# Designing an antibody Fv against MJ1052

The target was the UPF0045 protein MJ1052 from Methanocaldococcus jannaschii.

Target sequence: MIFMRKVVAEVSIIPLGKGASVSKYVKKAIEVFKKYDLKVETNAMGTVLEGDLDEILKAFKEAHSTVLNDVDRVVSSLKIDERKDKENTIERKLKAIGEL

Starting Fv, numbered sequentially along each chain: VH: QVQLVQSGAEVKKPGASVKVSCKASGYTSKSYISNWVRQATGQGLEWMGWMDVSSGDTGYAQKFQGRVTMTRNTSISTAYMELSSLRSEDTAVYYCAREKGGYRGGKEIHTEVWGQGTTVTVSS VL: QSVLTQPPSVSAAPGQKVTISCSGSSSNIGSYSVYWYQQLPGTAPKLLIYSNSNRPSGIPDRFSGSKSGTSATLGITGLQTGDEADYYCGTRDSSNPDTYVFGGGTKLTVL

Structure prediction before any mutation:
């Protein structure tokens, strides 16, 4: 039986003021996400998280703060997809759009 | 190893209430979902409701809505289920079950442990 | 009346294979992960399969689960007399949110 508040989230942690080359800060954010009990899927435009909502919120806050330690300004976004009528998984969402 | 130890058997009259306890041992985590499931003699499993131990949030099966209350005392790692307005058809073994979901190396994991059961007999 | 339909009983000889079906709908098996439980005589249920096909630690690989559409299947190979038990499928159901449902159960007899 599983009633934990499982969600899928899209996350972006954007450092400002360090030029166009931001990959090292993105890597730091990803390493933070990996410390949590989450599924972490990185794509060309960002990172998708699957797991408990409270774990996602903690990981998001820590990733933001970790990058902010290295730069003067960080702009972050978190988009949460939660529904009660179906299980919230990356796999289900991909299957629903006919991913091959 | 984690164990769930439930309170002892109860004999009740119709209209009374019963409160069953479920104590976890060998665990220190506070983040679990506690479920309650009952089983009448010779019958199948019947889900009653869930409680998030950390938040106290609950969800009850519609059949028990208004008669069941689930609570916890986190300082002693104990979950409770109280069923009121008892009837003879509430005679059953009542189980607590404790679950935790998560991910390890990107793979979904799930742990679930059941208590030994508590017999509740409702008779006039 | 169980929302999830299981055969009331199945039987097979030691060493053989058996399957136990669990038939539901788009609001339950079609929408949520399926779980399987073993209940040995006189004992509490035990989780056998979670998330359709995964085994908890300590469950031998002769137990397997699968799901297709609105149906799920528990497979047991190399049957042993100790497998004689009641088996339940379970899942969530969106027609009444925050609801979990069990199948009616299947009694496995090993003869």
């Amino acid at each position: 039986m599983i009633f934990m508040r499982k969600v899928v989230a899209e996350v972006s942690i954007i450092p400002l003021g360090k030029g166009a080359s931001v990959s090292k800060y993105v890597k730091k954010a990803i390493e933070v996400f990996k410390k949590y009990d989450l599924k972490v899927e990185t794509n060309a435009m960002g990172t998708v998280l699957e797991g408990d909502l409270d774990e996602i919120l903690k990981a998001f806050k820590e990733a933001h703060s970790t990058v902010l330690n290295d730069v003067d300004r960080v702009v972050s976004s978190l988009k949460i997809d939660e529904r009660k009528d179906k299980e919230n998984t990356i796999e289900r969402k991909l299957k629903a759009i006919g991913e091959l | 190893q984690v164990q769930l130890v439930q309170s002892g058997a109860e004999v009740k009259k119709p209209g009374a209430s019963v409160k069953v306890s479920c104590k976890a041992s060998g665990y220190t985590s506070k983040s679990y979902i506690s479920n309650w499931v009952r089983q009448a003699t010779g019958q199948g499993l019947e889900w009653m409701g869930w409680m998030d131990v950390s938040s106290g949030d609950t969800g009850y099966a519609q059949k028990f809505q208004g008669r069941v209350t689930m609570t916890r005392n986190t300082s002693i790692s104990t979950a409770y289920m109280e069923l009121s307005s008892l009837r003879s058809e509430d005679t059953a073994v009542y189980y607590c079950a404790r679950e935790k979901g998560g991910y390890r190396g990107g793979k979904e994991i799930h742990t679930e442990v059941w208590g030994q059961g508590t017999t509740v007999t409702v008779s006039s | 009346q169980s929302v999830l339909t299981q055969p009331p009983s199945v039987s097979a000889a030691p060493g053989q294979k058996v399957t136990i079906s669990c038939s539901g709908s788009s609001s339950n098996i079609g929408s949520y992960s399926v779980y399987w439980y073993q209940q040995l005589p006189g004992t509490a249920p035990k989780l056998l399969i979670y998330s359709n096909s995964n085994r908890p630690s300590g469950i031998p690989d002769r137990f397997s689960g699968s799901k297709s559409g609105t149906s799920a299947t528990l497979g047991i190979t190399g049957l042993q007399t100790g497998d004689e038990a009641d088996y339940y499928c379970g899942t969530r159901d969106s027609s009444n949110p925050d609801t979990y449902v069990f199948g009616g159960g299947t009694k496995l007899t090993v003869l």

All structures and binding outcomes here were predicted by computer, and none was measured.

## The polar rim

Design 1 combined S to K at heavy position 31, G to N at heavy position 106 and S to D at light position 33. It was predicted to boost binding. Heavy K31 formed salt bridges with target D52 and D54, where serine had made no lasting contact. Heavy G106 had only grazed target K39, whereas asparagine packed against it and hydrogen-bonded to E41 and the V40 backbone.

Light D33 kept a backbone hydrogen bond to target E87, but lost serine's side-chain bond and brought two negative charges together. The heavy mutations therefore seemed the likelier contributors. All three were carried forward in what became the current lead.

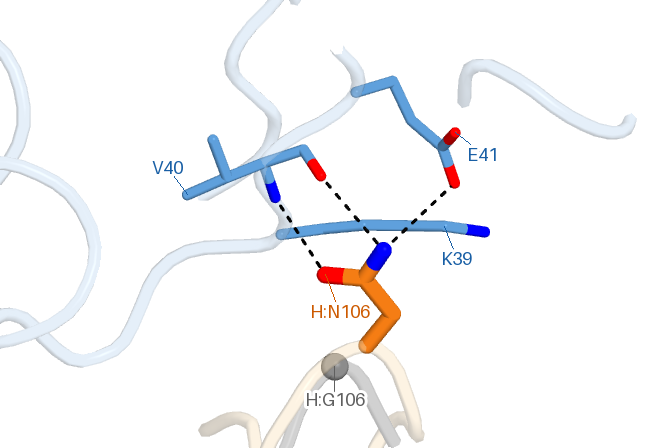
G to N at heavy position 106 beside target K39, V40 and E41, with the old side chain gray, the new one orange and target residues blue. The close-ups each come from a single predicted structure, whose polar contacts are dashed; the text counts only contacts that most of the models share.

## Heavy CDR3 and the target's strands

Design 2 introduced Y to R at heavy position 103, S to I at light position 31 and R to M at light position 92. Predicted affinity was far lower than the current lead's. Heavy Y103 had lain across target L38, K39, E50 and G51, hydrogen-bonding to E50, while arginine reached only D37, L38 and K39. Light I31 lost the backbone bond to target E87, and light M92 still touched target F3. Either loss could have contributed.

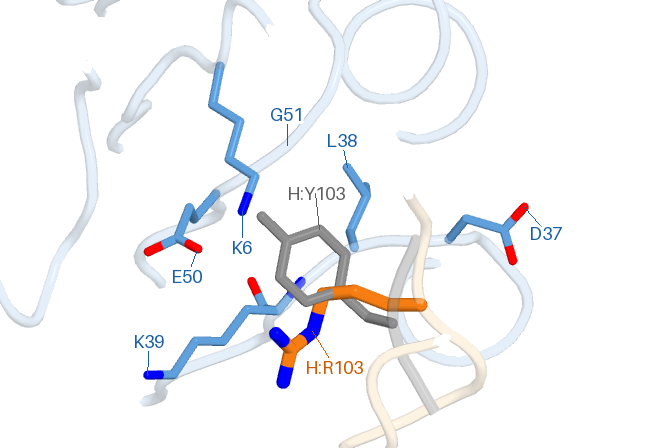
Y to R at heavy position 103, with target D37, L38, K39, E50 and G51.

Design 3 made a single mutation, Y to K at heavy position 103, and was predicted to diminish binding sharply. Lysine gave up the contacts with target E50 and G51, its positive charge sat beside target K39, and the Fv shifted on the target. The site appeared to suit a broad, uncharged ring with a hydroxyl better than a flexible cation, which also fitted the arginine result.

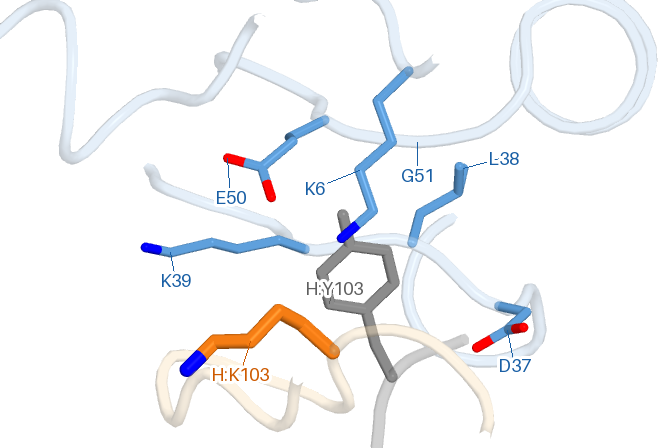
Y to K at heavy position 103, with target L38, K39, E50 and G51.

In design 4, N to W at heavy position 106 was predicted to be deleterious. Tryptophan packed against target K39 and E41 but made neither of asparagine's hydrogen bonds. Farther away, heavy N35 and V37 lost contact with target M1. The bulky ring may have disturbed how the Fv was seated.

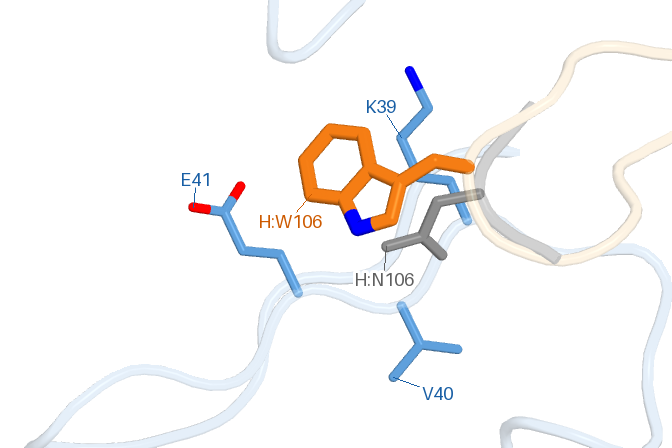
N to W at heavy position 106, with target K39, V40 and E41.

## The light loops and their neighbors

Design 5, D to Y at light position 98, was predicted to be neutral. Aspartate had only brushed target F3 and K84, whereas tyrosine rested against K84. Meanwhile, heavy W47 exchanged target F3 for I2. The altered packing brought no evident net benefit, and the mutation was not kept.

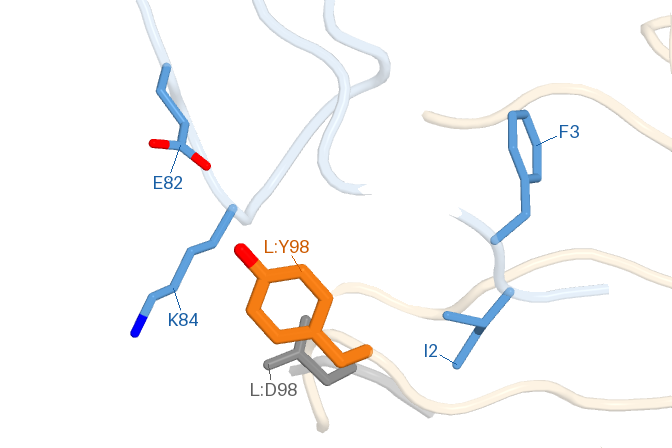
D to Y at light position 98, with target I2, F3, E82 and K84.

Design 6 joined Y to F at heavy position 32, N to I at heavy position 35 and S to W at light position 31. Together they were predicted to diminish binding. Heavy F32 remained marginal to the interface, and heavy I35 still touched target M1. Light W31 traded the backbone bond with target E87 for bonds to D85 and R92. Elsewhere, heavy N106 and E112 lost their respective hydrogen bonds to target E41 and M1. No single mutation could be blamed.

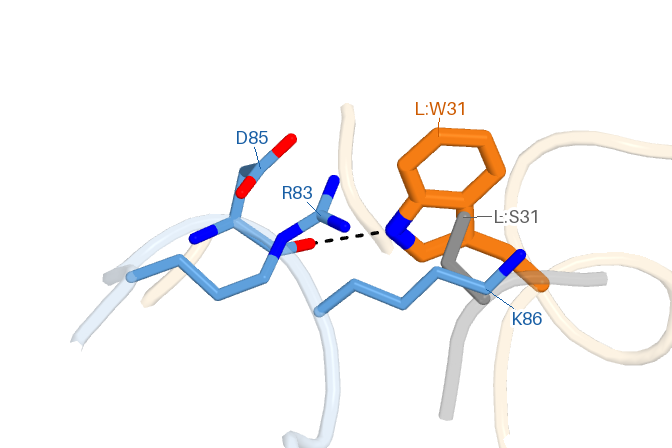
S to W at light position 31, with target R83, D85 and K86.

Design 7 made two reversions, N to G at heavy position 106 and D to S at light position 33, and added Y to F at light position 100. Predicted affinity was about the same, and the current lead stood. Glycine lost the bonds to target V40 and E41, serine regained its bond to target E87, and phenylalanine covered target M1 and F3 as tyrosine had. This suggested that heavy K31 had supplied much of the first gain, although light F100 might have offset a cost of the reversions.

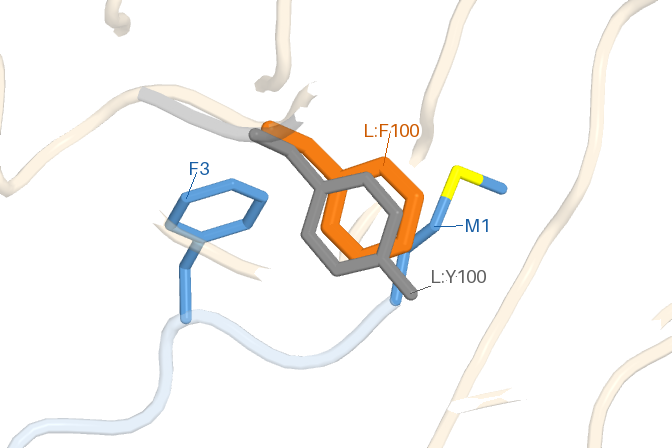
Y to F at light position 100, with target M1 and F3.

## The CDR3 loops around the target's N terminus

Design 8 carried three heavy mutations: E to P at position 99, Y to E at position 103 and H to F at position 110. The set was predicted to be strongly deleterious. Proline lost glutamate's hydrogen bond to the target I2 backbone, and heavy E103 made no stable contact. The binding orientation changed, with heavy F110 meeting target M1, M4, K6, E50 and G51 where histidine had touched I2. Removal of heavy Y103 was again a plausible cause, though proline might also have distorted the loop.

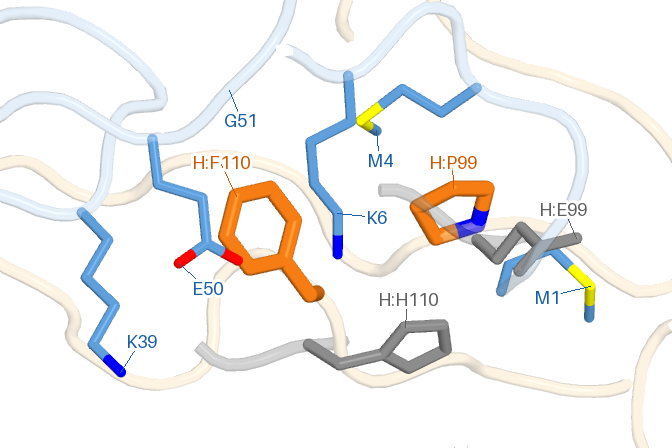
H to F at heavy position 110 and E to P at heavy position 99, with target M1, M4, K6 and E50 and the old binder laid onto the new pose.

Design 9 comprised G to P at heavy position 101, N to G at heavy position 106 and R to Q at light position 92. Its predicted affinity was lower. Proline reached target F3 and K6 from a position that had made little contact, and heavy G106 bonded only to the target V40 backbone. Light Q92 touched target I2 instead of F3. Since heavy G106 had been tolerated in design 7, suspicion fell more on the other two mutations.

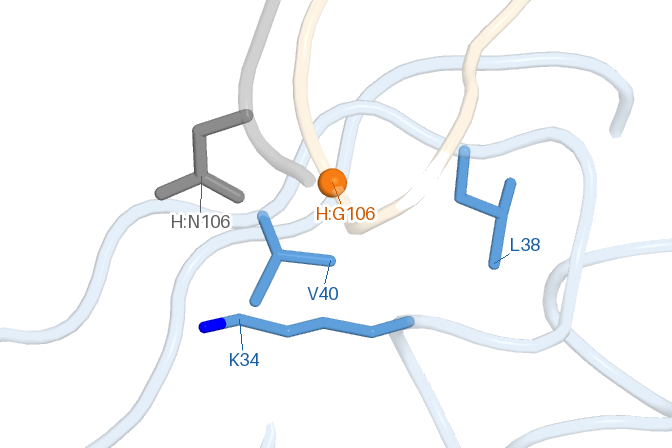
N to G at heavy position 106, with target K34, L38 and V40 and the old binder laid onto the new pose.

Design 10 tested R to W at light position 92 alone, which was predicted to diminish binding. Both side chains packed against target F3, but heavy I33 and W47 now lost that residue. Every replacement of light R92 had appeared in a poorer design, suggesting that arginine's length or charge helped seat the target's N terminus. Its direct contacts did not explain the preference.

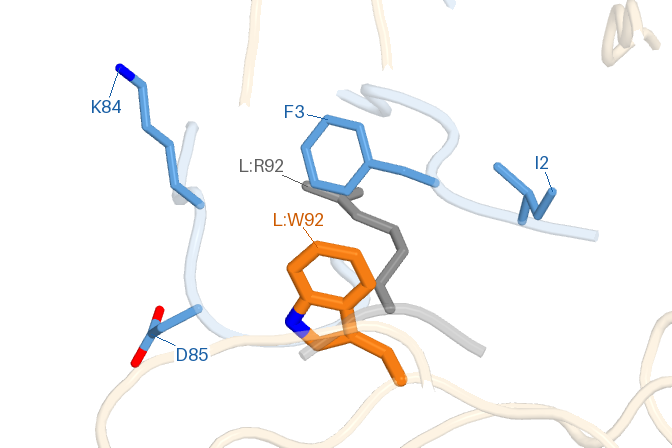
R to W at light position 92, with target I2, F3, K84 and D85.

Design 11 combined G to I at heavy position 101 with Y to F at light positions 32 and 100. It was predicted to be beneficial and became the current lead. Isoleucine packed against target F3 and K6, where glycine had offered no side chain. Light F32 kept its packing against target D85 and K86 but lost tyrosine's hydrogen bonds. Light F100 now covered target M1 and I2 rather than M1 and F3, and heavy N35 gained a bond to the I2 backbone. A more hydrophobic pocket probably suited these nonpolar terminal residues, though the individual contributions were unresolved.

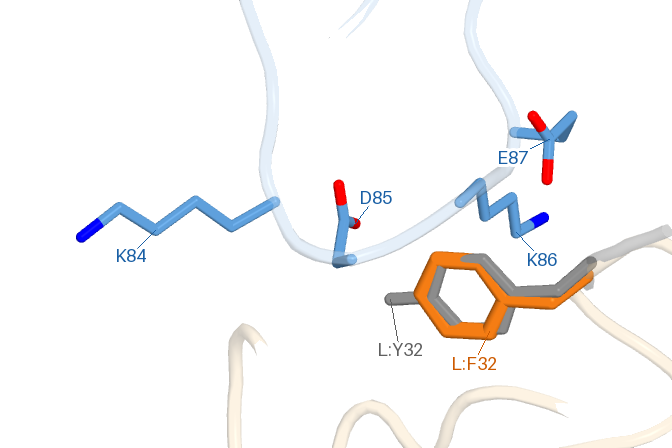
Y to F at light position 32, with target K84, D85, K86 and E87.

## Charges at the periphery

Design 12 brought K to R at heavy position 100, G to N at heavy position 105 and D to E at light position 98. The combination was predicted to be neutral and was not retained. Arginine turned a glancing contact with target D37 into a salt bridge, while asparagine found no steady partner where glycine had skimmed target L38. Light E98 bridged to target K84, whereas aspartate had bridged to R5. Such ion pairs may have done little more than repay the cost of shedding water.

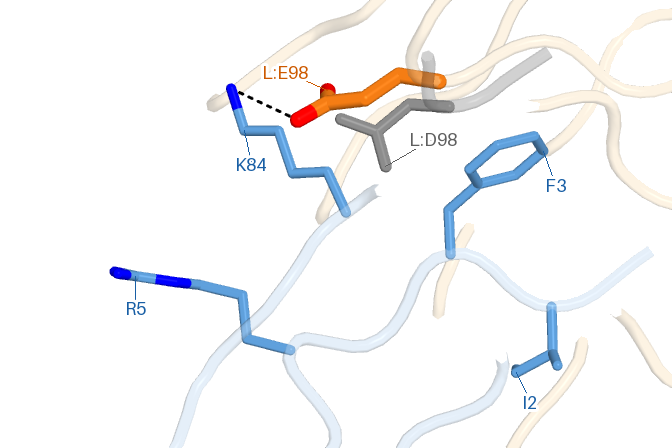
D to E at light position 98, with target I2, F3, R5 and K84.

## The central pocket and its flanks

Design 13 changed E to V at heavy position 99, and predicted affinity was higher. Glutamate had touched target M1, I2 and F3 and hydrogen-bonded to the M1 backbone. Valine kept only the packing against I2 and F3, while heavy K31 gained a salt bridge to target E55 and lost one to D54. Removing a charge from hydrophobic surroundings probably outweighed the lost hydrogen bond. This design became the current lead.

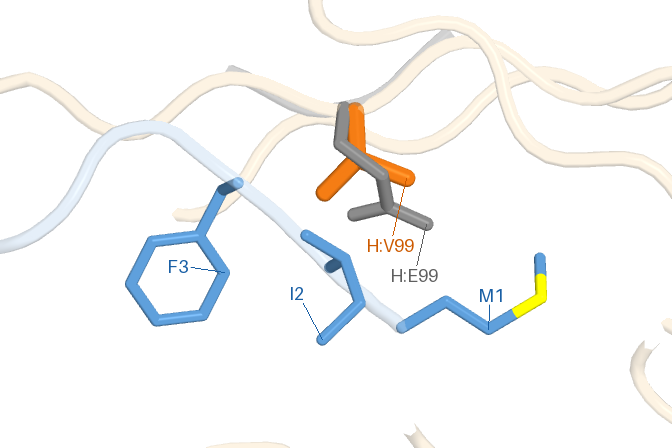
E to V at heavy position 99, with target M1, I2 and F3.

In design 14, W to H at heavy position 50 left predicted affinity essentially unchanged. The smaller ring still lay against target I2, implying that the contact did not need a full indole. The current lead kept its tryptophan.

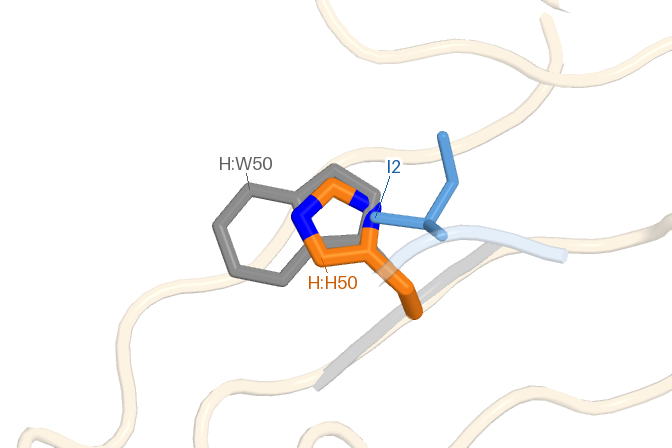
W to H at heavy position 50, with target I2.

Design 15, the reversion F to Y at light position 32, was predicted to be neutral and was not adopted. The hydroxyl restored a hydrogen bond to the target K84 backbone, and both rings packed against D85 and K86. The hydroxyl thus seemed dispensable, and the gain in design 11 more likely came from heavy I101, light F100 or both.

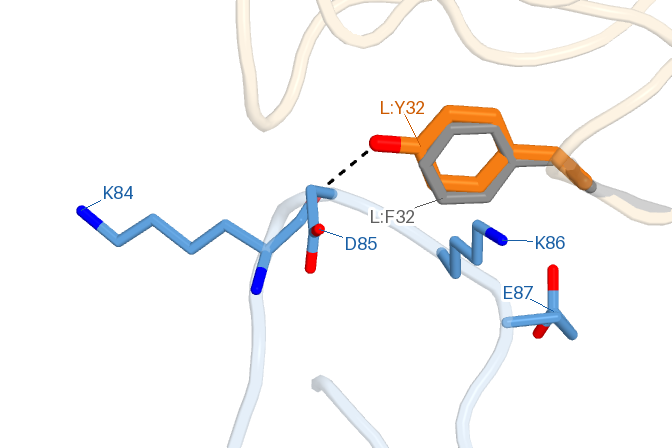
F to Y at light position 32, with target K84, D85, K86 and E87.

Design 16 made three heavy mutations: N to E at position 35, I to V at position 101 and H to W at position 110. Predicted affinity was lower than the current lead's. Glutamate preserved asparagine's contacts with target M1 and I2, valine kept target F3 but lost K6, and tryptophan added target M1 to histidine's contact with F3. A new charge in the pocket, reduced packing or crowding could each have been responsible.

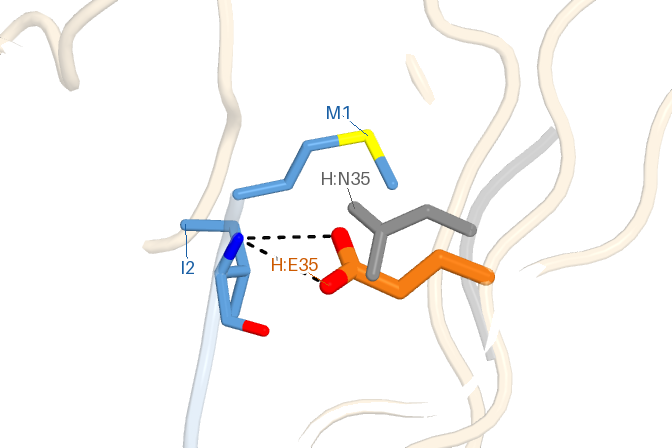
N to E at heavy position 35, with target M1 and I2.

## The interface as a whole

Design 13 was the best overall, with a confidently modelled interface and far higher predicted affinity than the starting Fv. It carried heavy K31, V99, I101 and N106, together with light D33, F32 and F100.

Final sequence: VH: QVQLVQSGAEVKKPGASVKVSCKASGYTSKKYISNWVRQATGQGLEWMGWMDVSSGDTGYAQKFQGRVTMTRNTSISTAYMELSSLRSEDTAVYYCARVKIGYRGNKEIHTEVWGQGTTVTVSS VL: QSVLTQPPSVSAAPGQKVTISCSGSSSNIGSFDVYWYQQLPGTAPKLLIYSNSNRPSGIPDRFSGSKSGTSATLGITGLQTGDEADYYCGTRDSSNPDTFVFGGGTKLTVL

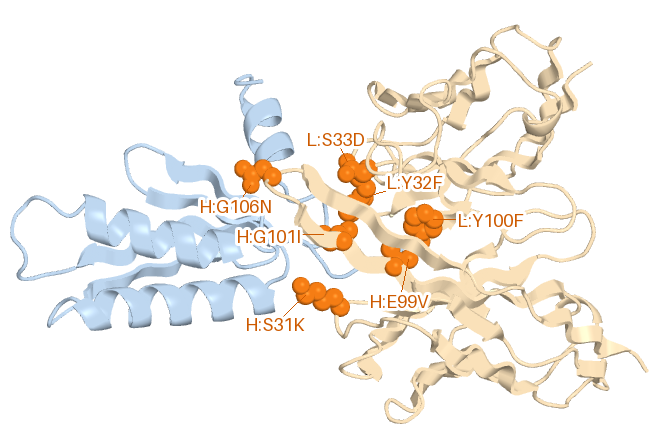
The final complex, with the target pale blue, the binder pale orange and side chains that differ from the start shown as orange spheres.

The predictions favored a largely hydrophobic pocket around target M1, I2 and F3. Its lining included aliphatic residues at heavy positions 33, 37, 99 and 101, rings at heavy positions 47, 50, 110 and 114 and light position 100, and light R92. Heavy N35, heavy E112 and light Y37 supplied hydrogen bonds to the target backbone. Beside the pocket, the clearest preference was for tyrosine at heavy position 103, spanning target L38, K39, E50 and G51. A positive heavy residue 31 near the target's acidic D52 to E55 stretch appeared useful, and either phenylalanine or tyrosine served at light position 32.

The predictions disfavored charged replacements for heavy Y103 and tryptophan at heavy position 106 or light position 92. They also argued against an acidic residue at heavy position 99 and, less certainly, against one at heavy position 35 or a bulky residue at light position 31. Extra polar contacts at the rim often made little predicted difference.